# Reading a minibinder's interface with an LprI-like protein

A tryptophan sits on a helix of the target, with binder side chains gathered around its broad indole ring. It belongs to the lysozyme inhibitor LprI-like N-terminal domain-containing protein from Pelagibacterium, and its partner is an 88-residue minibinder. None of these binders has been made or tested, so the structures and binding effects are all predictions.

Target sequence: MKALAIAVSMFIALPATAQDTVTFTTADADLMTVCLADLAEAESPEAVHRQTDCIGAASNVCMDTEEGGYSTVGMVECTARETDWWDSQLNASYTTLGETLDADLFATLQDAQRTWIAYRDQSCGFEYDFWGDGSMRSIAHASCMLEETARRAETLWRYLNPEG

Starting binder: MEELQKLMKQAAKSPHLKRILRRLVRVQAKKNGITDDAEADRLFERAFNGIVAGRPGEDGEAFLLFLEAMADYFPSAAEALEAIRKGR

Predicted starting complex, target first:
Amino acid sequence: MKALAIAVSMFIALPATAQDTVTFTTADADLMTVCLADLAEAESPEAVHRQTDCIGAASNVCMDTEEGGYSTVGMVECTARETDWWDSQLNASYTTLGETLDADLFATLQDAQRTWIAYRDQSCGFEYDFWGDGSMRSIAHASCMLEETARRAETLWRYLNPEG
Amino acid sequence: MEELQKLMKQAAKSPHLKRILRRLVRVQAKKNGITDDAEADRLFERAFNGIVAGRPGEDGEAFLLFLEAMADYFPSAAEALEAIRKGR
């Protein structure tokens, strides 16, 4: 009894289809930029503010202000929009690392990224299945994808910003 | 109840998802006439923590609000809400 039977008919019906077409807006990006700037300006000895503290800065506003934002589709879409923004940050850092690391070292990062993508997709697929019946499973999956992508984006960013 | 507890324990591990649940309670609270978000959040925390701890009805007002907020998304919440309405 393998997940293959599950995968046959539902590959297309899973949240991936909606997430494949979801892109962040300028308003989303502005909210994320403001949140990260506020974290950077927070002055304290031993300041330990993580970029992932800004998870939700765009998606929460999207849900609160967009029509149908608290419908299942709306919550998934708003969450996916912010995931797209974190993905854009991840890709920007990845590109810069490819330009600055020597080829052998960057090749190992490429391998790590491929493995991380598989881990994220499988781990969040398990989250979806864990929630069973009910529309909240789609939202739980979307939240998993957001949190995983944001953490990875910060990890790559920190290679470029070890003091930050 | 066991299913709801299981799911809320899982939600507790995801700050983003827990915030969504809190926001759903705010939406329902406003429908019920509770317009103070701080009060809605306090009711959410009491209900959520009670469910996670296995004491879901300890605060009956908070629990009922939580179930009303979640019924459209969670079959286990809808079942619990119906059981209360039937006097179970």

That tryptophan is Trp131, and the binder's first helix lies against it and neighboring Phe130. The second helix stretches from the target's Glu147 to its Tyr70, while binder residues 73 to 75 meet the target between Asp133 and Met136.

Each variant is compared with the template, meaning the best design so far. All substitutions are in the binder.

## Q10W

Putting tryptophan at position 10, in the first helix, is predicted to impair binding. Gln10 hydrogen-bonds to the target's Glu127 and rests against Phe130 and Trp131. Tryptophan keeps all of this, and the binder's Leu17 adds a backbone hydrogen bond to target Ser143, so the contacts do not explain the loss.

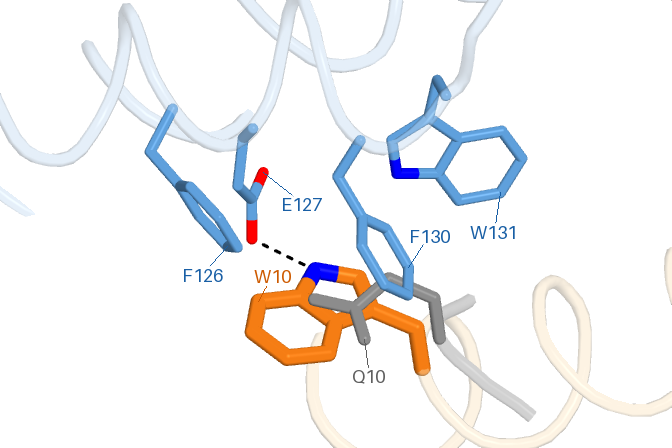
Q10W, with the old side chain in gray, the new one in orange, and target residues Phe126, Glu127, Phe130 and Trp131 in blue. In every panel, a dashed line is a polar contact in that particular model; the description keeps to bonds found in a majority of the models.

## Q10S

With serine at the same position, predicted binding is about the same. The short side chain still touches the target's Phe130 but gives up Trp131 and the hydrogen bond to Glu127. That suggests these glutamine contacts contribute little overall. Gln10 stays.

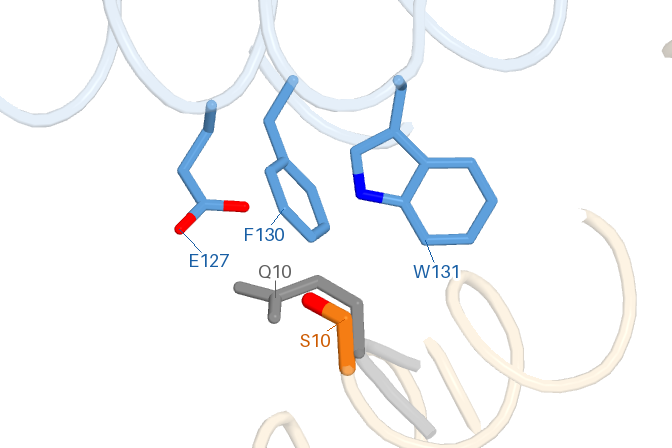
Q10S beside the target's Glu127, Phe130 and Trp131.

## D72E

Lengthening the loop residue Asp72 to glutamate makes no appreciable difference to predicted binding. Both acids only graze the target's Ser135, so the extra methylene finds no new partner. The template is unchanged.

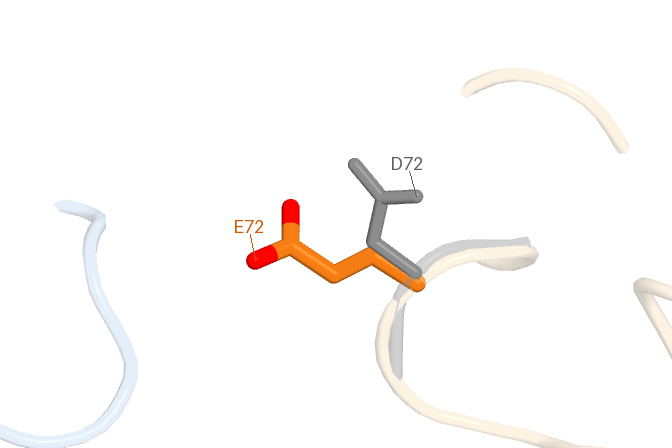
D72E, with no target residue near enough to be drawn.

## V27I

V27I, in the second helix, is predicted to stabilize the complex, and this variant becomes the template. Both side chains lean on the target's Tyr70, and isoleucine's extra carbon may fit the ring better.

Other binder contacts shift too, and could share the credit. Arg19 trades a hydrogen bond to the backbone of target Ile55 for one to Asn60, Arg23 stops packing against that asparagine, and Gln10 loses touch with target Trp131.

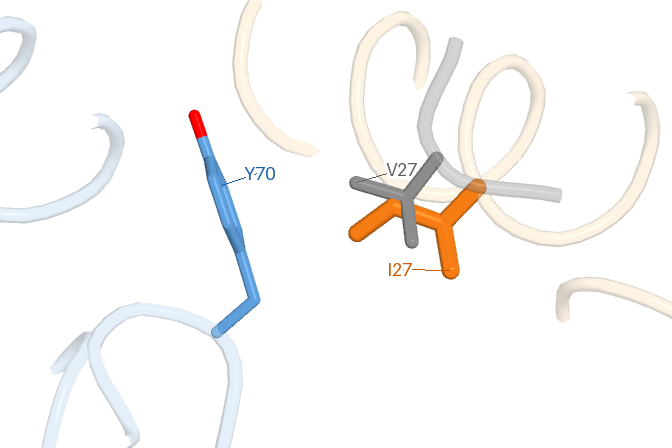
V27I next to the target's Tyr70.

## P75L

Predicted binding is much weaker when leucine replaces Pro75 in the fifth helix. The proline sits against Asp133 in a target loop, whereas the variant cannot be placed reliably on the target. Proline restricts the backbone, so it may hold this part of the binder in shape.

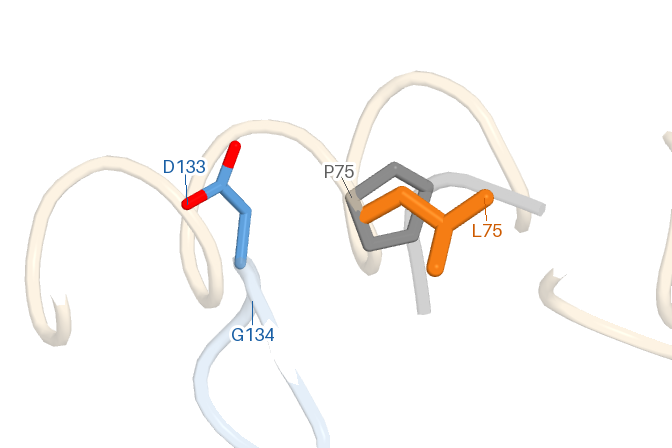
P75L overlaid on the template's pose, near target Asp133 and Gly134.

## R19L

Swapping the second helix's Arg19 for leucine is predicted to destabilize the complex. Arginine lies against the target's Asn60 and hydrogen-bonds to it, while leucine has no polar group and hardly reaches it. Losing that polar pairing is a likely cause, and renewed contact between binder Gln10 and target Trp131 does not compensate.

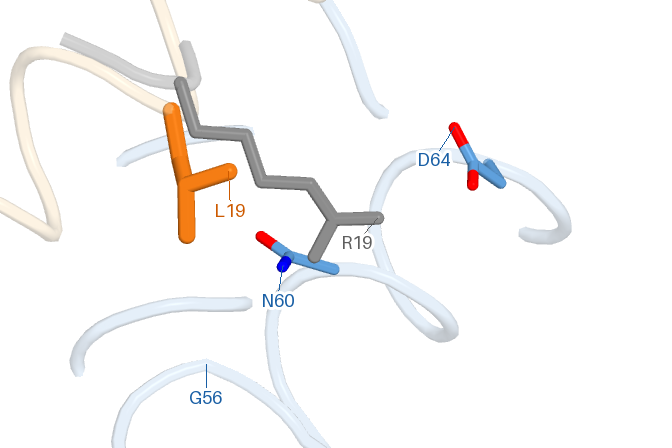
R19L with the target's Gly56, Asn60 and Asp64.

## K6W

Tryptophan in place of Lys6, in the first helix, gives weaker predicted binding. Either residue contacts the target's Phe130, so the contacts offer no clear reason. A flexible, charged side chain may suit this spot better than a bulky ring, even with an aromatic neighbor.

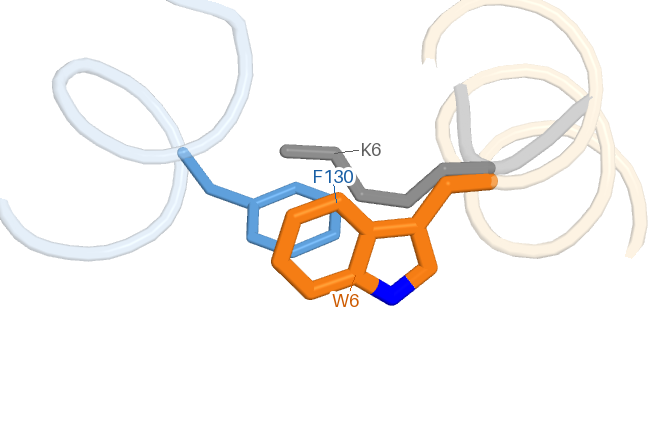
K6W alongside the target's Phe130.

## F74K

The loop substitution F74K is predicted to impair binding severely. In the template, Phe74 presses against the target's Met136; with lysine, no dependable bound arrangement emerges. The probable cost is placing a charge, which prefers water, against a nonpolar surface.

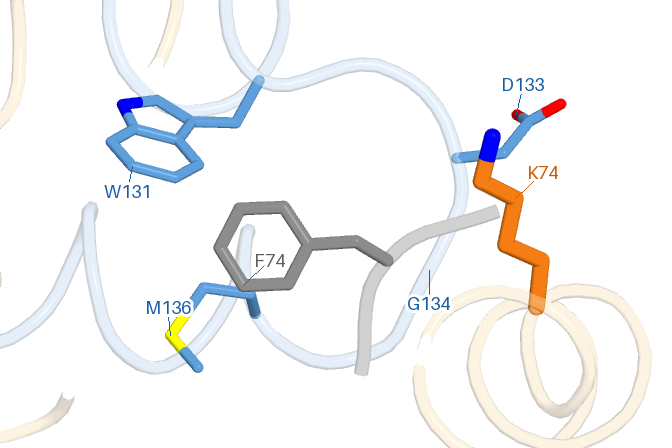
F74K superimposed on the template's pose, with target Trp131, Asp133, Gly134 and Met136.

## A11M

Enlarging the first helix's Ala11 to methionine weakens predicted binding. Alanine sits against the target's Trp131, and methionine reaches Met136 as well, while binder Leu17 gains packing too.

However, binder Met8 leaves Trp131, Gln10 no longer packs against target Glu127, and His16 loses its backbone hydrogen bond to target Glu147. The larger side chain seems to make room for itself at its neighbors' expense.

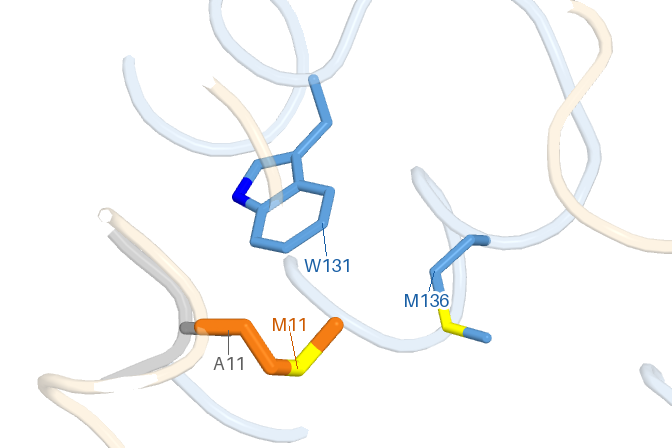
A11M near the target's Trp131 and Met136.

## K6R

Arginine at position 6 leaves predicted binding essentially unchanged. It preserves lysine's charge and its contact with target Phe130, and adds a hydrogen bond to that residue's backbone. Binder Gln10 also regains target Trp131. New hydrogen bonds must compete with water, which may be why this one brings no clear gain. Lys6 stays.

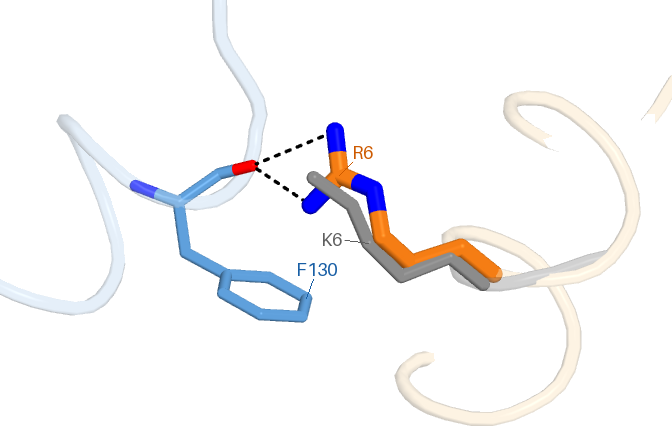
K6R beside the target's Phe130.

## I27Y

Tyrosine at position 27 is predicted to destabilize the complex greatly. Isoleucine's packing against target Tyr70 disappears, and the new ring finds no lasting contact with the target. Binder Arg19 also slips from target Asn60 back to the Ile55 backbone. The position appears to suit a compact aliphatic group better than a long aromatic one.

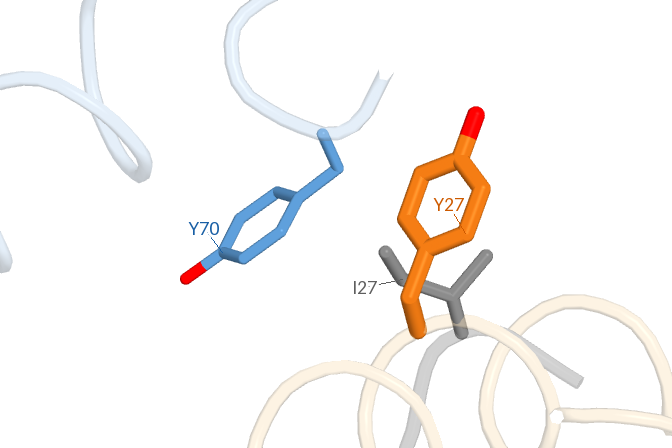
I27Y with the target's Tyr70.

## P75T

Changing Pro75 to threonine makes predicted binding far weaker. Where proline rests on target Asp133, this variant has no trustworthy placement from which to read contacts. Since a small polar residue fares as badly as leucine, proline's ring and backbone geometry are probably what matter.

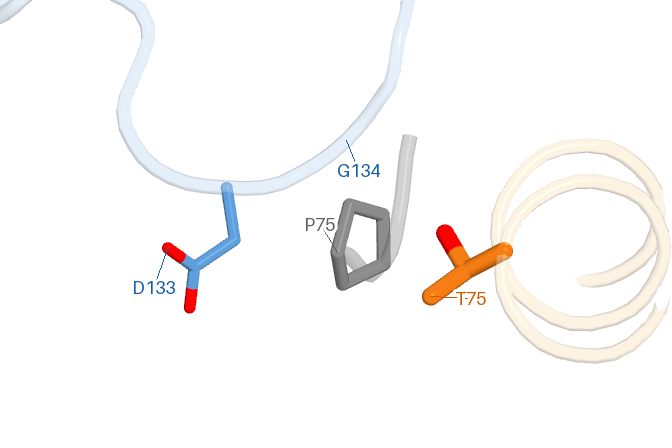
P75T laid over the template's pose, beside target Asp133 and Gly134.

## Q10R

Predicted binding holds roughly level with Q10R. Arginine turns the hydrogen bond to target Glu127 into a salt bridge, keeps Phe130 and picks up Trp131. As with serine, altering the link to Glu127 has little effect, so it seems to be a minor part of the interface. The template keeps glutamine.

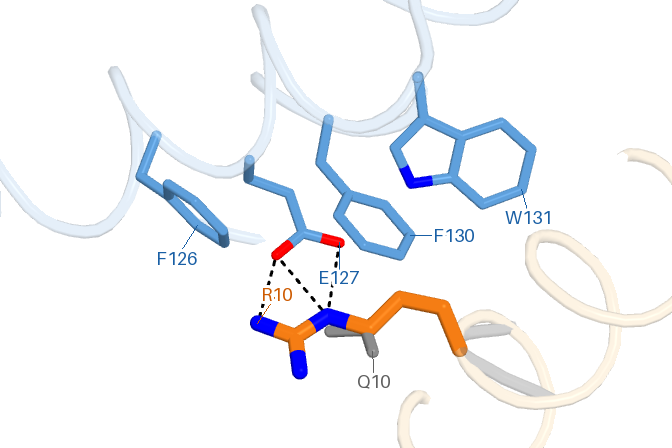
Q10R among the target's Phe126, Glu127, Phe130 and Trp131.

## R19N, I27V and Y73F

This variant combines R19N and I27V in the second helix with Y73F in a loop, and together they are predicted to improve binding. It becomes the template.

Asn19 keeps the hydrogen bond to target Asn60, though not arginine's packing, and the restored Val27 still meets target Tyr70. Phe73 retains tyrosine's contacts with target Met75 and Met136 and its backbone hydrogen bonds to Ser135 and Met136, and now touches Ile139. Elsewhere, binder Leu17 also reaches Ile139, and binder Arg23 packs against and hydrogen-bonds to Asn60.

Dropping the tyrosine hydroxyl may suit this nonpolar patch, and a shorter residue 19 may make space for Arg23. No single substitution can take the credit, and the result does not show that valine beats isoleucine at 27.

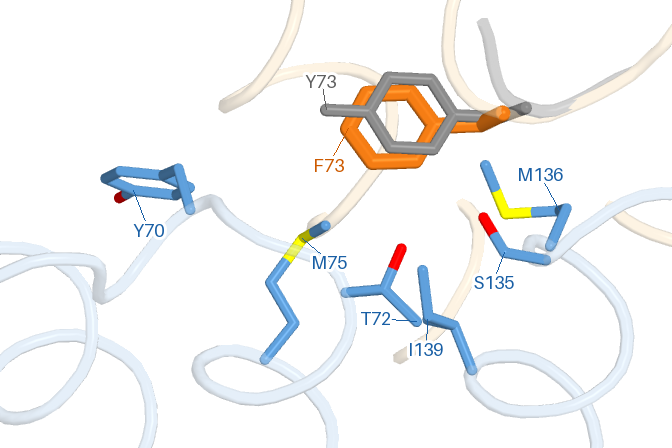
Y73F with target residues Tyr70, Thr72, Met75, Ser135, Met136 and Ile139.

## F74I

With isoleucine replacing Phe74 in the loop, predicted binding is stronger, and the substitution joins the template. Phenylalanine contacts only the target's Met136 at this stage, while isoleucine touches Trp131 too. Set beside the lysine result, this suggests the position needs a hydrophobic residue, with the branched shape fitting better than a flat ring.

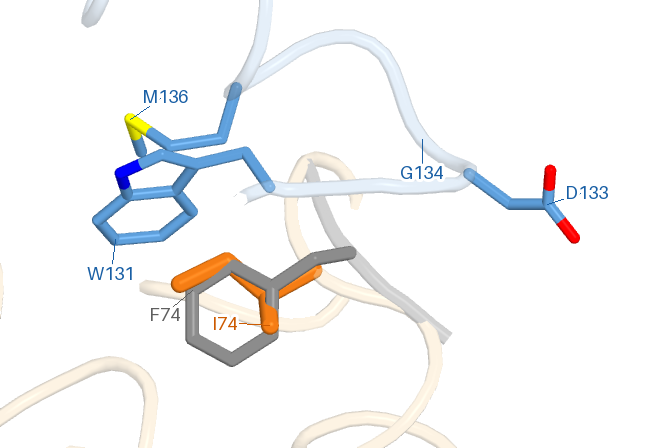
F74I with the target's Trp131, Asp133, Gly134 and Met136.

## P15N

P15N, at the start of the second helix, has little effect on predicted binding. Proline only brushes the target's Glu147, whereas asparagine forms a backbone hydrogen bond to it. Lost rigidity might offset the new bond. Pro15 stays.

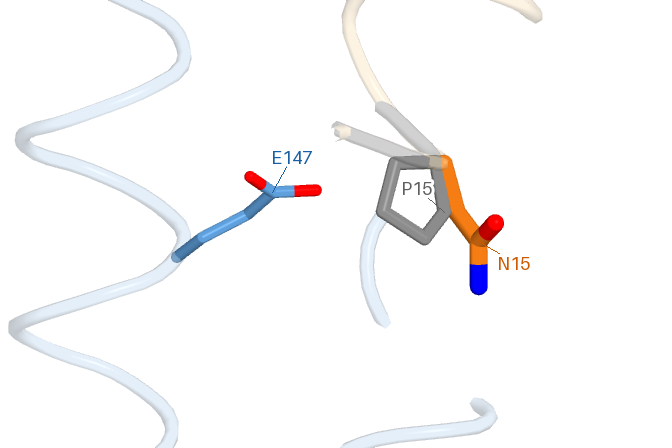
P15N next to the target's Glu147.

## The resulting design: R19N, Y73F and F74I

The best design overall differs from the start by R19N, Y73F and F74I, with position 27 back at valine. Its predicted binding is much stronger than the starting binder's, and its interface is modelled with confidence.

Final binder: MEELQKLMKQAAKSPHLKNILRRLVRVQAKKNGITDDAEADRLFERAFNGIVAGRPGEDGEAFLLFLEAMADFIPSAAEALEAIRKGR

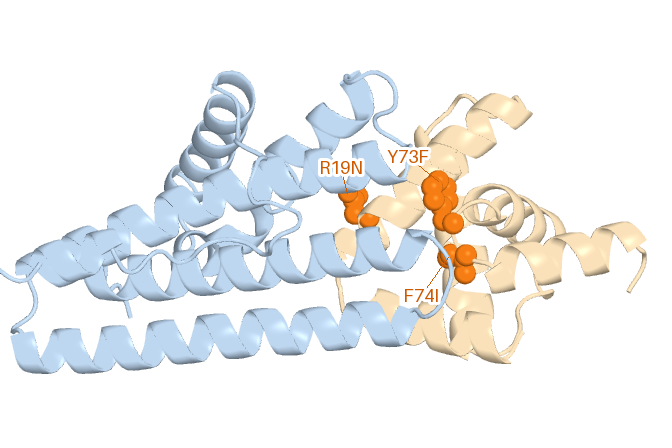
The final complex, with the target in pale blue, the binder in pale orange, and side chains that differ from the start as orange spheres.

## What this target wants

The predictions favor a hydrophobic, well-shaped segment at binder positions 73 to 75. Phe73 covers the target's Met75 and Met136 while pairing with its backbone, Ile74 meets Trp131 and Met136, and Pro75 rests on Asp133 and Gly134.

Along the second helix, they favor a hydrogen-bonding side chain at 19 for target Asn60, and isoleucine or valine at 27 for target Tyr70. The binder's His16 hydrogen-bonds to target Ser59 and Ser143, its Arg23 forms a salt bridge with target Asp64, and its Leu17, Ile20, Leu21 and Leu24 supply nonpolar packing. These look central, although no variant changes them.

In the first helix, the predictions prefer a small alanine at 11 against target Trp131 and accept lysine or arginine at 6. Position 10 tolerates polar residues of very different lengths.

The substitutions to avoid most, by these predictions, are lysine at 74, tyrosine at 27, and leucine or threonine at 75. Tryptophan at 6 or 10, methionine at 11 and leucine at 19 carry smaller penalties, so added hydrophobic surface is expected to help only where its shape fits.